Client: The target is a cupin-like domain-containing protein from Neoptera, possibly just one domain of it: SIDGPLVLQNITRSDFAPFAYSSQPIIIKNAVAHWPALKLLNYSYLKDLYEKVPGAMDEDCQFLHFRSADIKSLKDFFSMPKSRVEMKDGSDLTWYVGWSNCHPVVLEELRKLYPRPHFLPEDAEMPNTDYIFLGFEQGAFMHLDYIPRLMWQAQLQGNKTWVLAPTPECDSVCHTFSFYVEPGDAVLVDTRMWYHGTSIPKGQFALTIQSEYG

The starting binder is a nanobody: QVQLVESGGGSVQAGGSLRLSCAASGQTDNIWIMGWFRQAPGKEREGVAALDTDNGNTYYADSVKGRFTVSLDNAKNTVYLQMNSLKPEDTALYYCAAIGGPLREPLVQRFYLYWGQGTQVTVSA

This is the structural model for those sequences.
Amino acid sequence: SIDGPLVLQNITRSDFAPFAYSSQPIIIKNAVAHWPALKLLNYSYLKDLYEKVPGAMDEDCQFLHFRSADIKSLKDFFSMPKSRVEMKDGSDLTWYVGWSNCHPVVLEELRKLYPRPHFLPEDAEMPNTDYIFLGFEQGAFMHLDYIPRLMWQAQLQGNKTWVLAPTPECDSVCHTFSFYVEPGDAVLVDTRMWYHGTSIPKGQFALTIQSEYG
Amino acid sequence: QVQLVESGGGSVQAGGSLRLSCAASGQTDNIWIMGWFRQAPGKEREGVAALDTDNGNTYYADSVKGRFTVSLDNAKNTVYLQMNSLKPEDTALYYCAAIGGPLREPLVQRFYLYWGQGTQVTVSA
């Protein structure tokens, strides 16, 4: 019966090895609390980086404007006035976006702030593409991912609630459940096998980094 | 946590109307979608109607389109299901459900986390 994530903390690579490819939902508490990204990564940092690297904003990797129909590209996103970014413009319209890094120079710079997670198996491959998600209140719609690998997501700022629902193959033993993540936590979910969606507490900002491994 | 309490069920003759209510309490600030589901005797539970509390969008099963209307009273954290032109095949136990995140398919029951106990609707020929 699966009705919640496996919760771990203070683990080494060898401690994680039995779980690395189990496909069960996992939270590793404070797994990445030491990363520079927790203090340094924010909207302004991202804007400055994308603006200074030639061609970084012009490449259409994959931009996700969940319920934010007015923000459809990195160019739109990084052109927002400060009042909209901070949700201090009087609008009730929250925003939540995500995208993948297409530019190798941007990826390299970002990974100085969030190095390879220490708990991943030594021979696990990571692609040359990472995802960034940030915003207010709303999150990702319930969905399955079409990706070849397992994923991890690091909570860097703010809190996030995940809802996982099973695919039909597990209906008899799996249940829909939610869990809460805090800055420094890492989330591991087989997003090909679990429908998943997220939300951010009302009035709060959250920022996460995601990549695959396998 | 979120608690949901349905009311307004009862018996009515075909062609009649009923209005169901679902009151939400607890951490209601985290509710994004509220939905109505129903289960007739011997059948699987099915989605009837849903409302996105953030943007006001509504969703209906084909079998109830044009007859049922879902609405929200934000001040009371209550969603309503107005059921008009009722048919005997609308007879079922009606459930209110809720989830704290956005859904692309709001009539799919597996995505809902919070559920009420249900209220019976009986439509006689």
């Amino acid at each position: 019966s699966i009705d919640g994530p496996l919760v771990l903390q203070n683990i080494t690579r060898s401690d994680f090895a039995p779980f690395a490819y189990s496909s069960q939902p996992i939270i590793i508490k404070n797994a990445v609390a030491h990363w520079p990204a927790l203090k340094l990564l924010n909207y302004s940092y991202l804007k400055d980086l994308y603006e200074k690297v030639p061609g970084a904003m012009d490449e259409d990797c994959q931009f996700l404007h969940f319920r934010s129909a007015d923000i459809k590209s990195l160019k739109d996103f990084f052109s927002m006035p400060k009042s909209r970014v901070e949700m201090k413009d009087g609008s009730d319209l929250t925003w939540y976006v995500g995208w993948s890094n297409c530019h190798p120079v941007v990826l390299e710079e970002l990974r100085k702030l969030y190095p390879r997670p220490h708990f991943l198996p030594e021979d696990a491959e990571m692609p040359n593409t990472d995802y960034i998600f940030l915003g207010f209140e709303q999150g990702a719609f319930m969905h399955l991912d079409y990706i070849p690998r397992l994923m991890w997501q690091a909570q860097l700022q703010g809190n996030k609630t995940w809802v996982l629902a099973p695919t039909p193959e597990c209906d008899s033993v799996c249940h829909t459940f939610s869990f809460y993540v805090e800055p420094g936590d890492a989330v591991l979910v087989d997003t090909r096998m679990w429908y998943h969606g997220t939300s951010i507490p009302k009035g709060q900002f959250a920022l996460t980094i995601q990549s695959e491994y396998g | 946590q979120v608690q949901l309490v349905e009311s307004g069920g009862g018996s009515v003759q075909a062609g009649g109307s009923l209005r169901l209510s679902c009151a939400a309490s607890g951490q209601t600030d985290n509710i994004w979608i509220m939905g109505w589901f129903r289960q007739a005797p011997g059948k699987e539970r099915e989605g009837v109607a849903a409302l996105d509390t953030d943007n006001g969008n509504t969703y209906y099963a084909d079998s109830v389109k044009g007859r049922f209307t879902v609405s929200l009273d934000n001040a009371k954290n209550t969603v309503y299901l107005q059921m008009n032109s009722l048919k005997p095949e609308d007879t079922a136990l009606y459930y209110c459900a809720a989830i704290g995140g956005p859904l692309r398919e709001p009539l799919v029951q597996r995505f809902y986390l919070y559920w009420g106990q249900g209220t019976q609707v009986t439509v006689s020929a």

Where do they meet?

Consultant: The structures and binding effects here are all computed predictions, not measurements. Numbering runs sequentially along each chain, without an antibody scheme. The binder's CDR3 lies across target strands bearing V163, A165, Y195 and S199, and neighbouring loops bearing F141, M142 and D171. CDR1 and CDR2 meet the target around its R67.

Client: Binder L103, in CDR3, rests against target M142. True or false: L103I changes binding very little.

Consultant: False; predicted binding deteriorates. The mutant has no reliable docked position, so contacts can't explain why. Isoleucine branches closer to the backbone, which may sit awkwardly in this version of the loop.

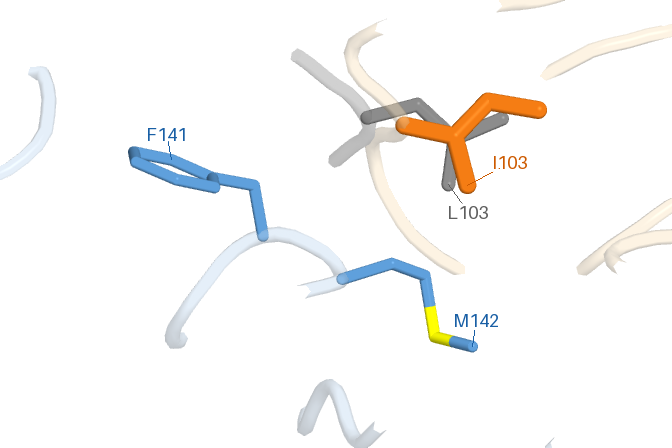
L103I beside target F141 and M142, with the old side chain gray, the new one orange and target residues blue. Throughout, dashed lines are the polar contacts of just the one model drawn; the text goes by what most predictions agree on, which may be fewer bonds.

Client: Binder D54, in CDR2, forms a salt bridge with target R67. What happens if we go with D54L?

Consultant: Nothing really; predicted binding is roughly unchanged, so the swap isn't kept. Leucine only grazes R67, suggesting that this bridge is dispensable.

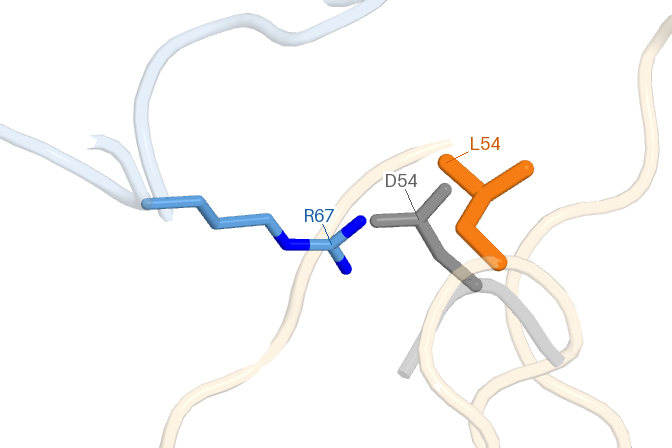
D54L beside target R67.

Client: Binder D29, in CDR1, has no lasting target contact. If D29N were made, would binding suffer?

Consultant: No, it is expected to hold steady. Asparagine just brushes target K202, and the charge at this fringe position seems to matter little. The starting design remains the incumbent.

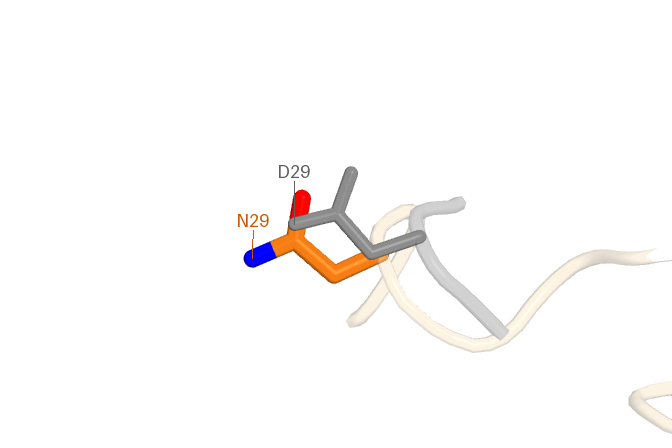
D29N, with no target residue close enough to be drawn.

Client: Binder R104, in CDR3, leans on target F141. Is the R104P mutant a weaker or stronger partner?

Consultant: Weaker, the prediction says, and no dependable bound arrangement emerges. Proline restricts the backbone and removes its amide hydrogen, which could distort the loop.

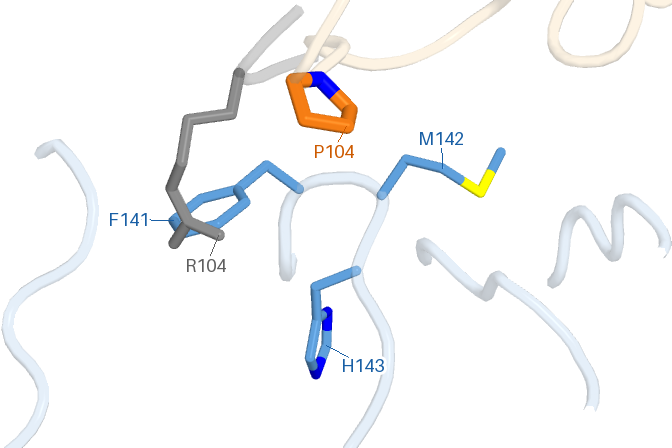
R104P near target F141, M142 and H143.

Client: Binder F111, also in CDR3, nestles among target M142, A165 and Y195. True or false: F111M changes binding very little.

Consultant: False; modelled binding deteriorates sharply, and the mutant can't be placed with confidence. Flexible methionine is probably a poor substitute for a broad, rigid ring on this hydrophobic patch.

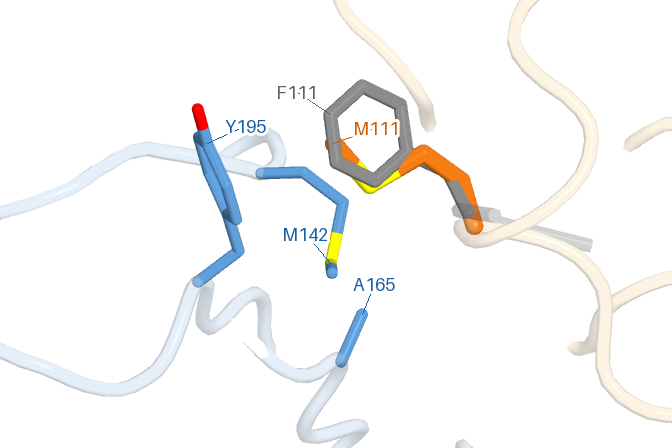
F111M among target M142, A165 and Y195.

Client: Binder I33, in CDR1, makes no consistent contact with the target. What happens with I33F?

Consultant: Predicted binding improves, and this mutant becomes the incumbent. Phenylalanine makes no consistent contact either, so the contacts don't explain the gain. It might help support the binding loops.

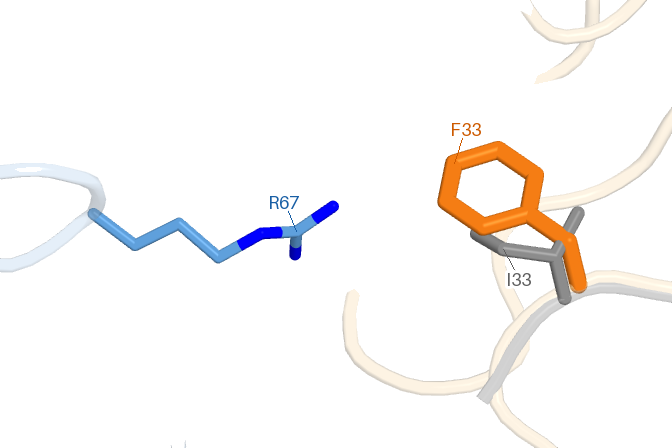
I33F with target R67.

Client: Binder G100, in CDR3, hydrogen-bonds through its backbone to target S199. If G100V were added, would binding suffer?

Consultant: No, it is predicted to improve greatly, so G100V joins I33F. The backbone bond persists, and binder I99 gains contact with target M142. Valine allows fewer backbone shapes than glycine, so it may hold the loop in one that suits the target.

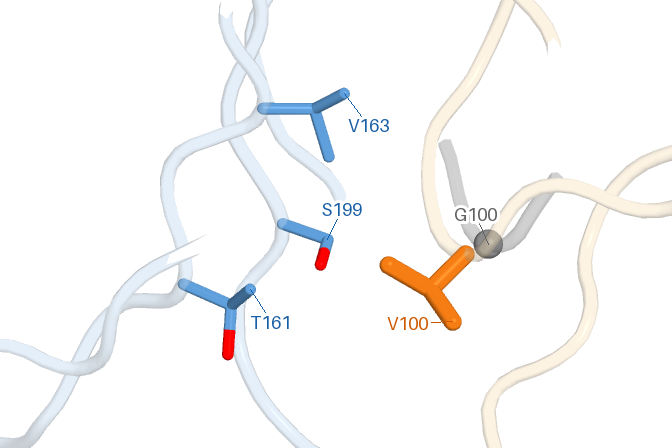
G100V near target T161, V163 and S199.

Client: Back to binder L103, against target M142. Is the L103Q mutant a weaker or stronger partner than the incumbent?

Consultant: Weaker, by the prediction. Glutamine still meets M142, and binder F111 gains contact with target A165. But binder I99 loses target M142 and V163, and binder V100 loses its bond to target S199. A polar side chain here seems to unsettle the neighbouring stretch of CDR3.

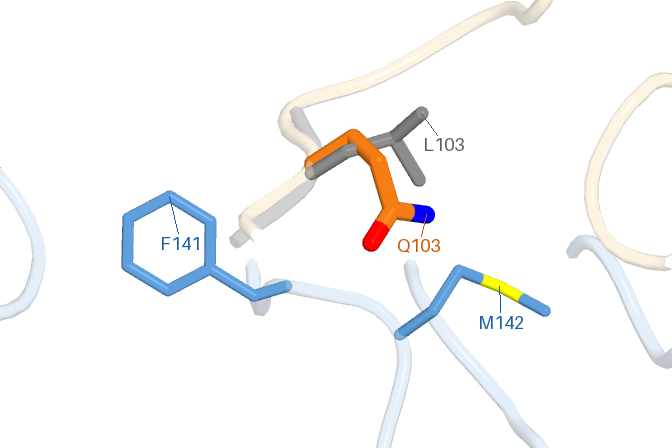
L103Q beside target F141 and M142.

Client: Binder R110, in CDR3, forms a salt bridge with target D171 and a hydrogen bond to the backbone of target P166. It also lies against target P168 and Y195, while its own backbone bonds to target T176. True or false: R110W changes binding very little.

Consultant: False; computed binding deteriorates. Tryptophan keeps only the backbone bond to T176. Binder I99 also loses target M142, and binder P102 loses target G139. Aromatic bulk apparently can't replace arginine's charged, hydrogen-bonding tip.

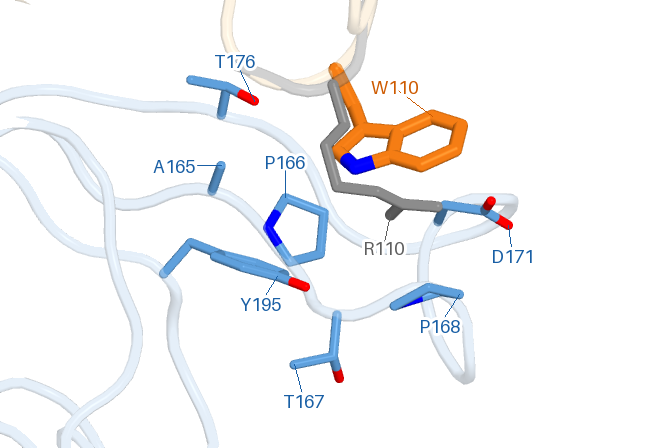
R110W amid target residues including P166, P168, D171, T176 and Y195.

Client: Binder G101, in CDR3, only skims target T198 and S199. What happens if we go with G101F?

Consultant: Predicted binding gets much weaker, so the incumbent stays. There is no trustworthy bound model to inspect, but the ring may be too large for the space.

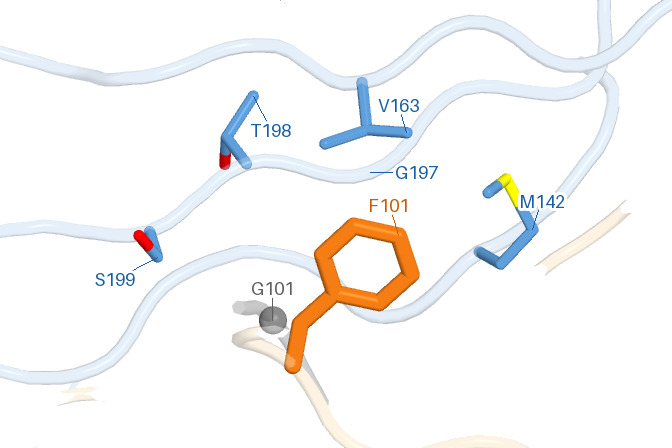
G101F near target M142, V163, G197, T198 and S199.

Client: Binder D52, in CDR2, forms a salt bridge with target R67. Would binding suffer with D52Q?

Consultant: Yes, it is expected to suffer. Neutral glutamine hardly reaches R67, and binder I99 loses target V163. Of the binder's two aspartates facing R67, D52 appears the more important, perhaps because its bridge helps position the nanobody.

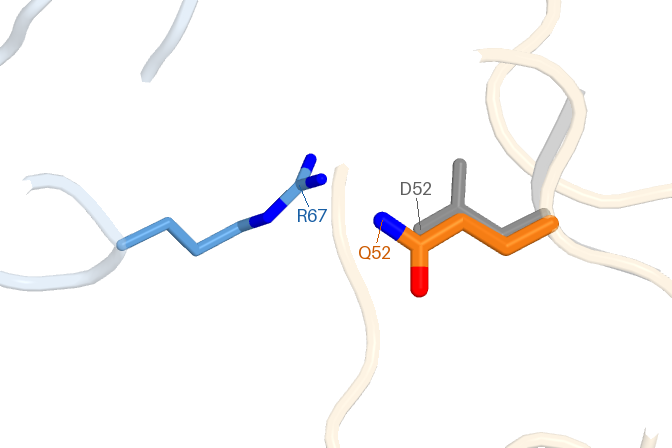
D52Q beside target R67.

Client: Back to binder G101 and its glancing contact with target T198 and S199. Is the G101V mutant a weaker or stronger partner?

Consultant: Stronger, the prediction says, and the incumbent becomes I33F+G100V+G101V. Valine settles against target V163, G197 and T198, although binder I99 loses target M142 and binder R110 loses target P168. It probably fills a small hollow that glycine leaves empty and phenylalanine overfills.

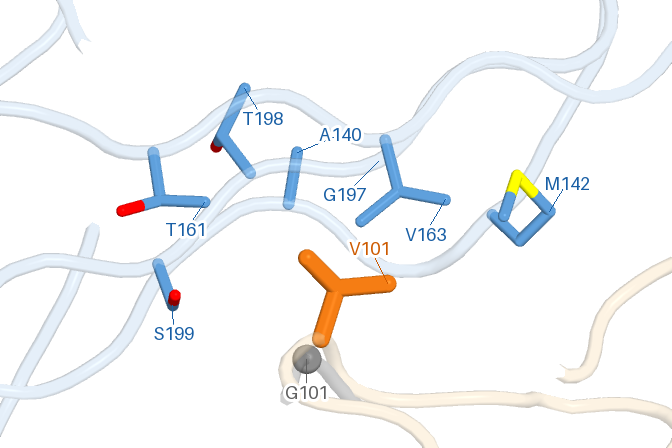
G101V amid target residues including V163, G197 and T198.

Client: Binder R104 still leans on target F141. True or false: R104T changes binding very little.

Consultant: True, as modelled, and the swap isn't kept. Threonine also rests on F141, so arginine's charge and length seem unnecessary. That fits the idea that proline's problem lies in the backbone.

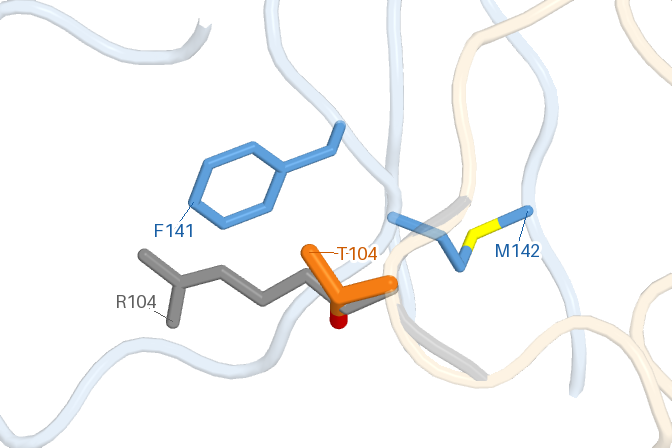
R104T beside target F141 and M142.

Client: Binder N30, in CDR1, has no stable contact with the target. What happens with N30D?

Consultant: Nothing much; predicted binding is about the same, and the incumbent stands. Aspartate finds no steady partner either, so its charge probably has little to act on.

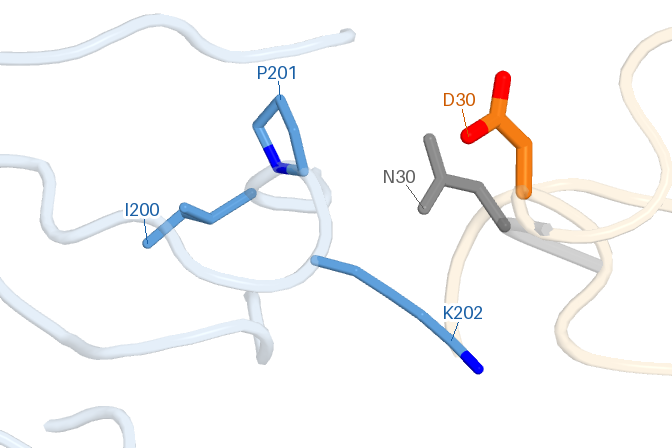
N30D with target I200, P201 and K202.

Client: Binder L103 still touches target M142. If L103V were made, would binding suffer?

Consultant: No, it is predicted to hold steady, and leucine stays. Valine keeps the M142 contact and binder V101 gains one, while binder I99 loses target V163 and binder P102 loses target R67. These shifts may cancel out. Valine branches near the backbone just as isoleucine does, so branching alone can't explain L103I. Size may matter, or the swaps adopted since.

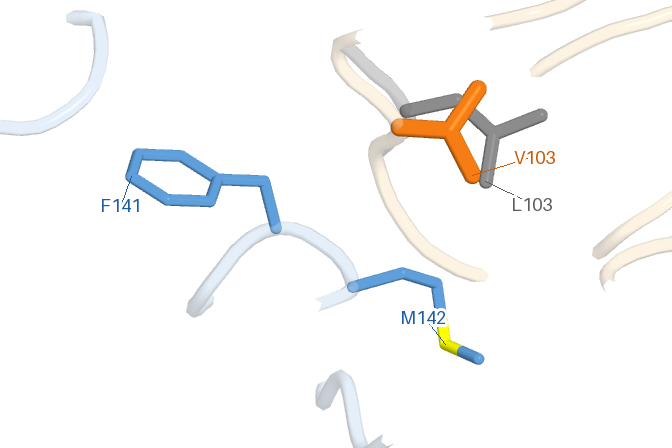
L103V beside target F141 and M142.

Client: Which design comes out best overall?

Consultant: I33F+G100V+G101V, which has a confidently modelled interface and is predicted to bind far better than the start: QVQLVESGGGSVQAGGSLRLSCAASGQTDNIWFMGWFRQAPGKEREGVAALDTDNGNTYYADSVKGRFTVSLDNAKNTVYLQMNSLKPEDTALYYCAAIVVPLREPLVQRFYLYWGQGTQVTVSA

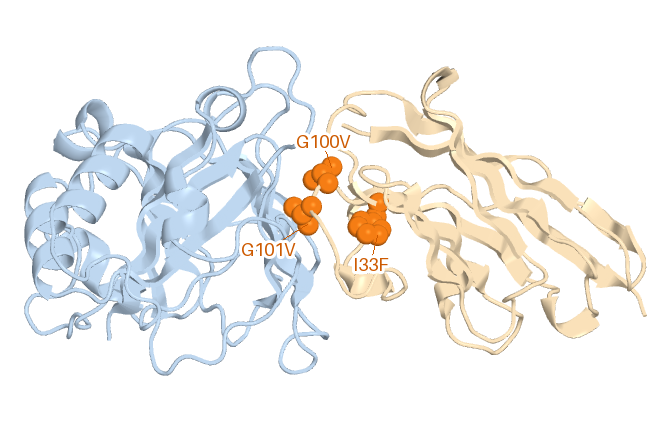
The final complex, with the target pale blue, the binder pale orange and the side chains changed by I33F+G100V+G101V as orange spheres.

Client: So what does this target want from a binder?

Consultant: The predictions favor a CDR3 with compact hydrophobic side chains against the target's strands: valine at binder 100, whose backbone bonds to target S199, and valine at binder 101, against target V163, G197 and T198. They favor binder F111's ring on target M142, A165 and Y195, and two charge pairs, binder R110 with target D171 and binder D52 with target R67. Phenylalanine at binder 33 helps, apparently indirectly. Binder W32, I99, P102 and L113 also line the interface, though no swap tests them.

Binder 103 seems to prefer a nonpolar side chain, leucine or, in the final loop, valine. Binder positions 29, 30 and 54 tolerate the swaps tried, and 104 accepts threonine. On the binder, the predictions argue against a large ring at 101, glutamine or isoleucine at 103, proline at 104, methionine at 111, and giving up the charge at 52 or 110.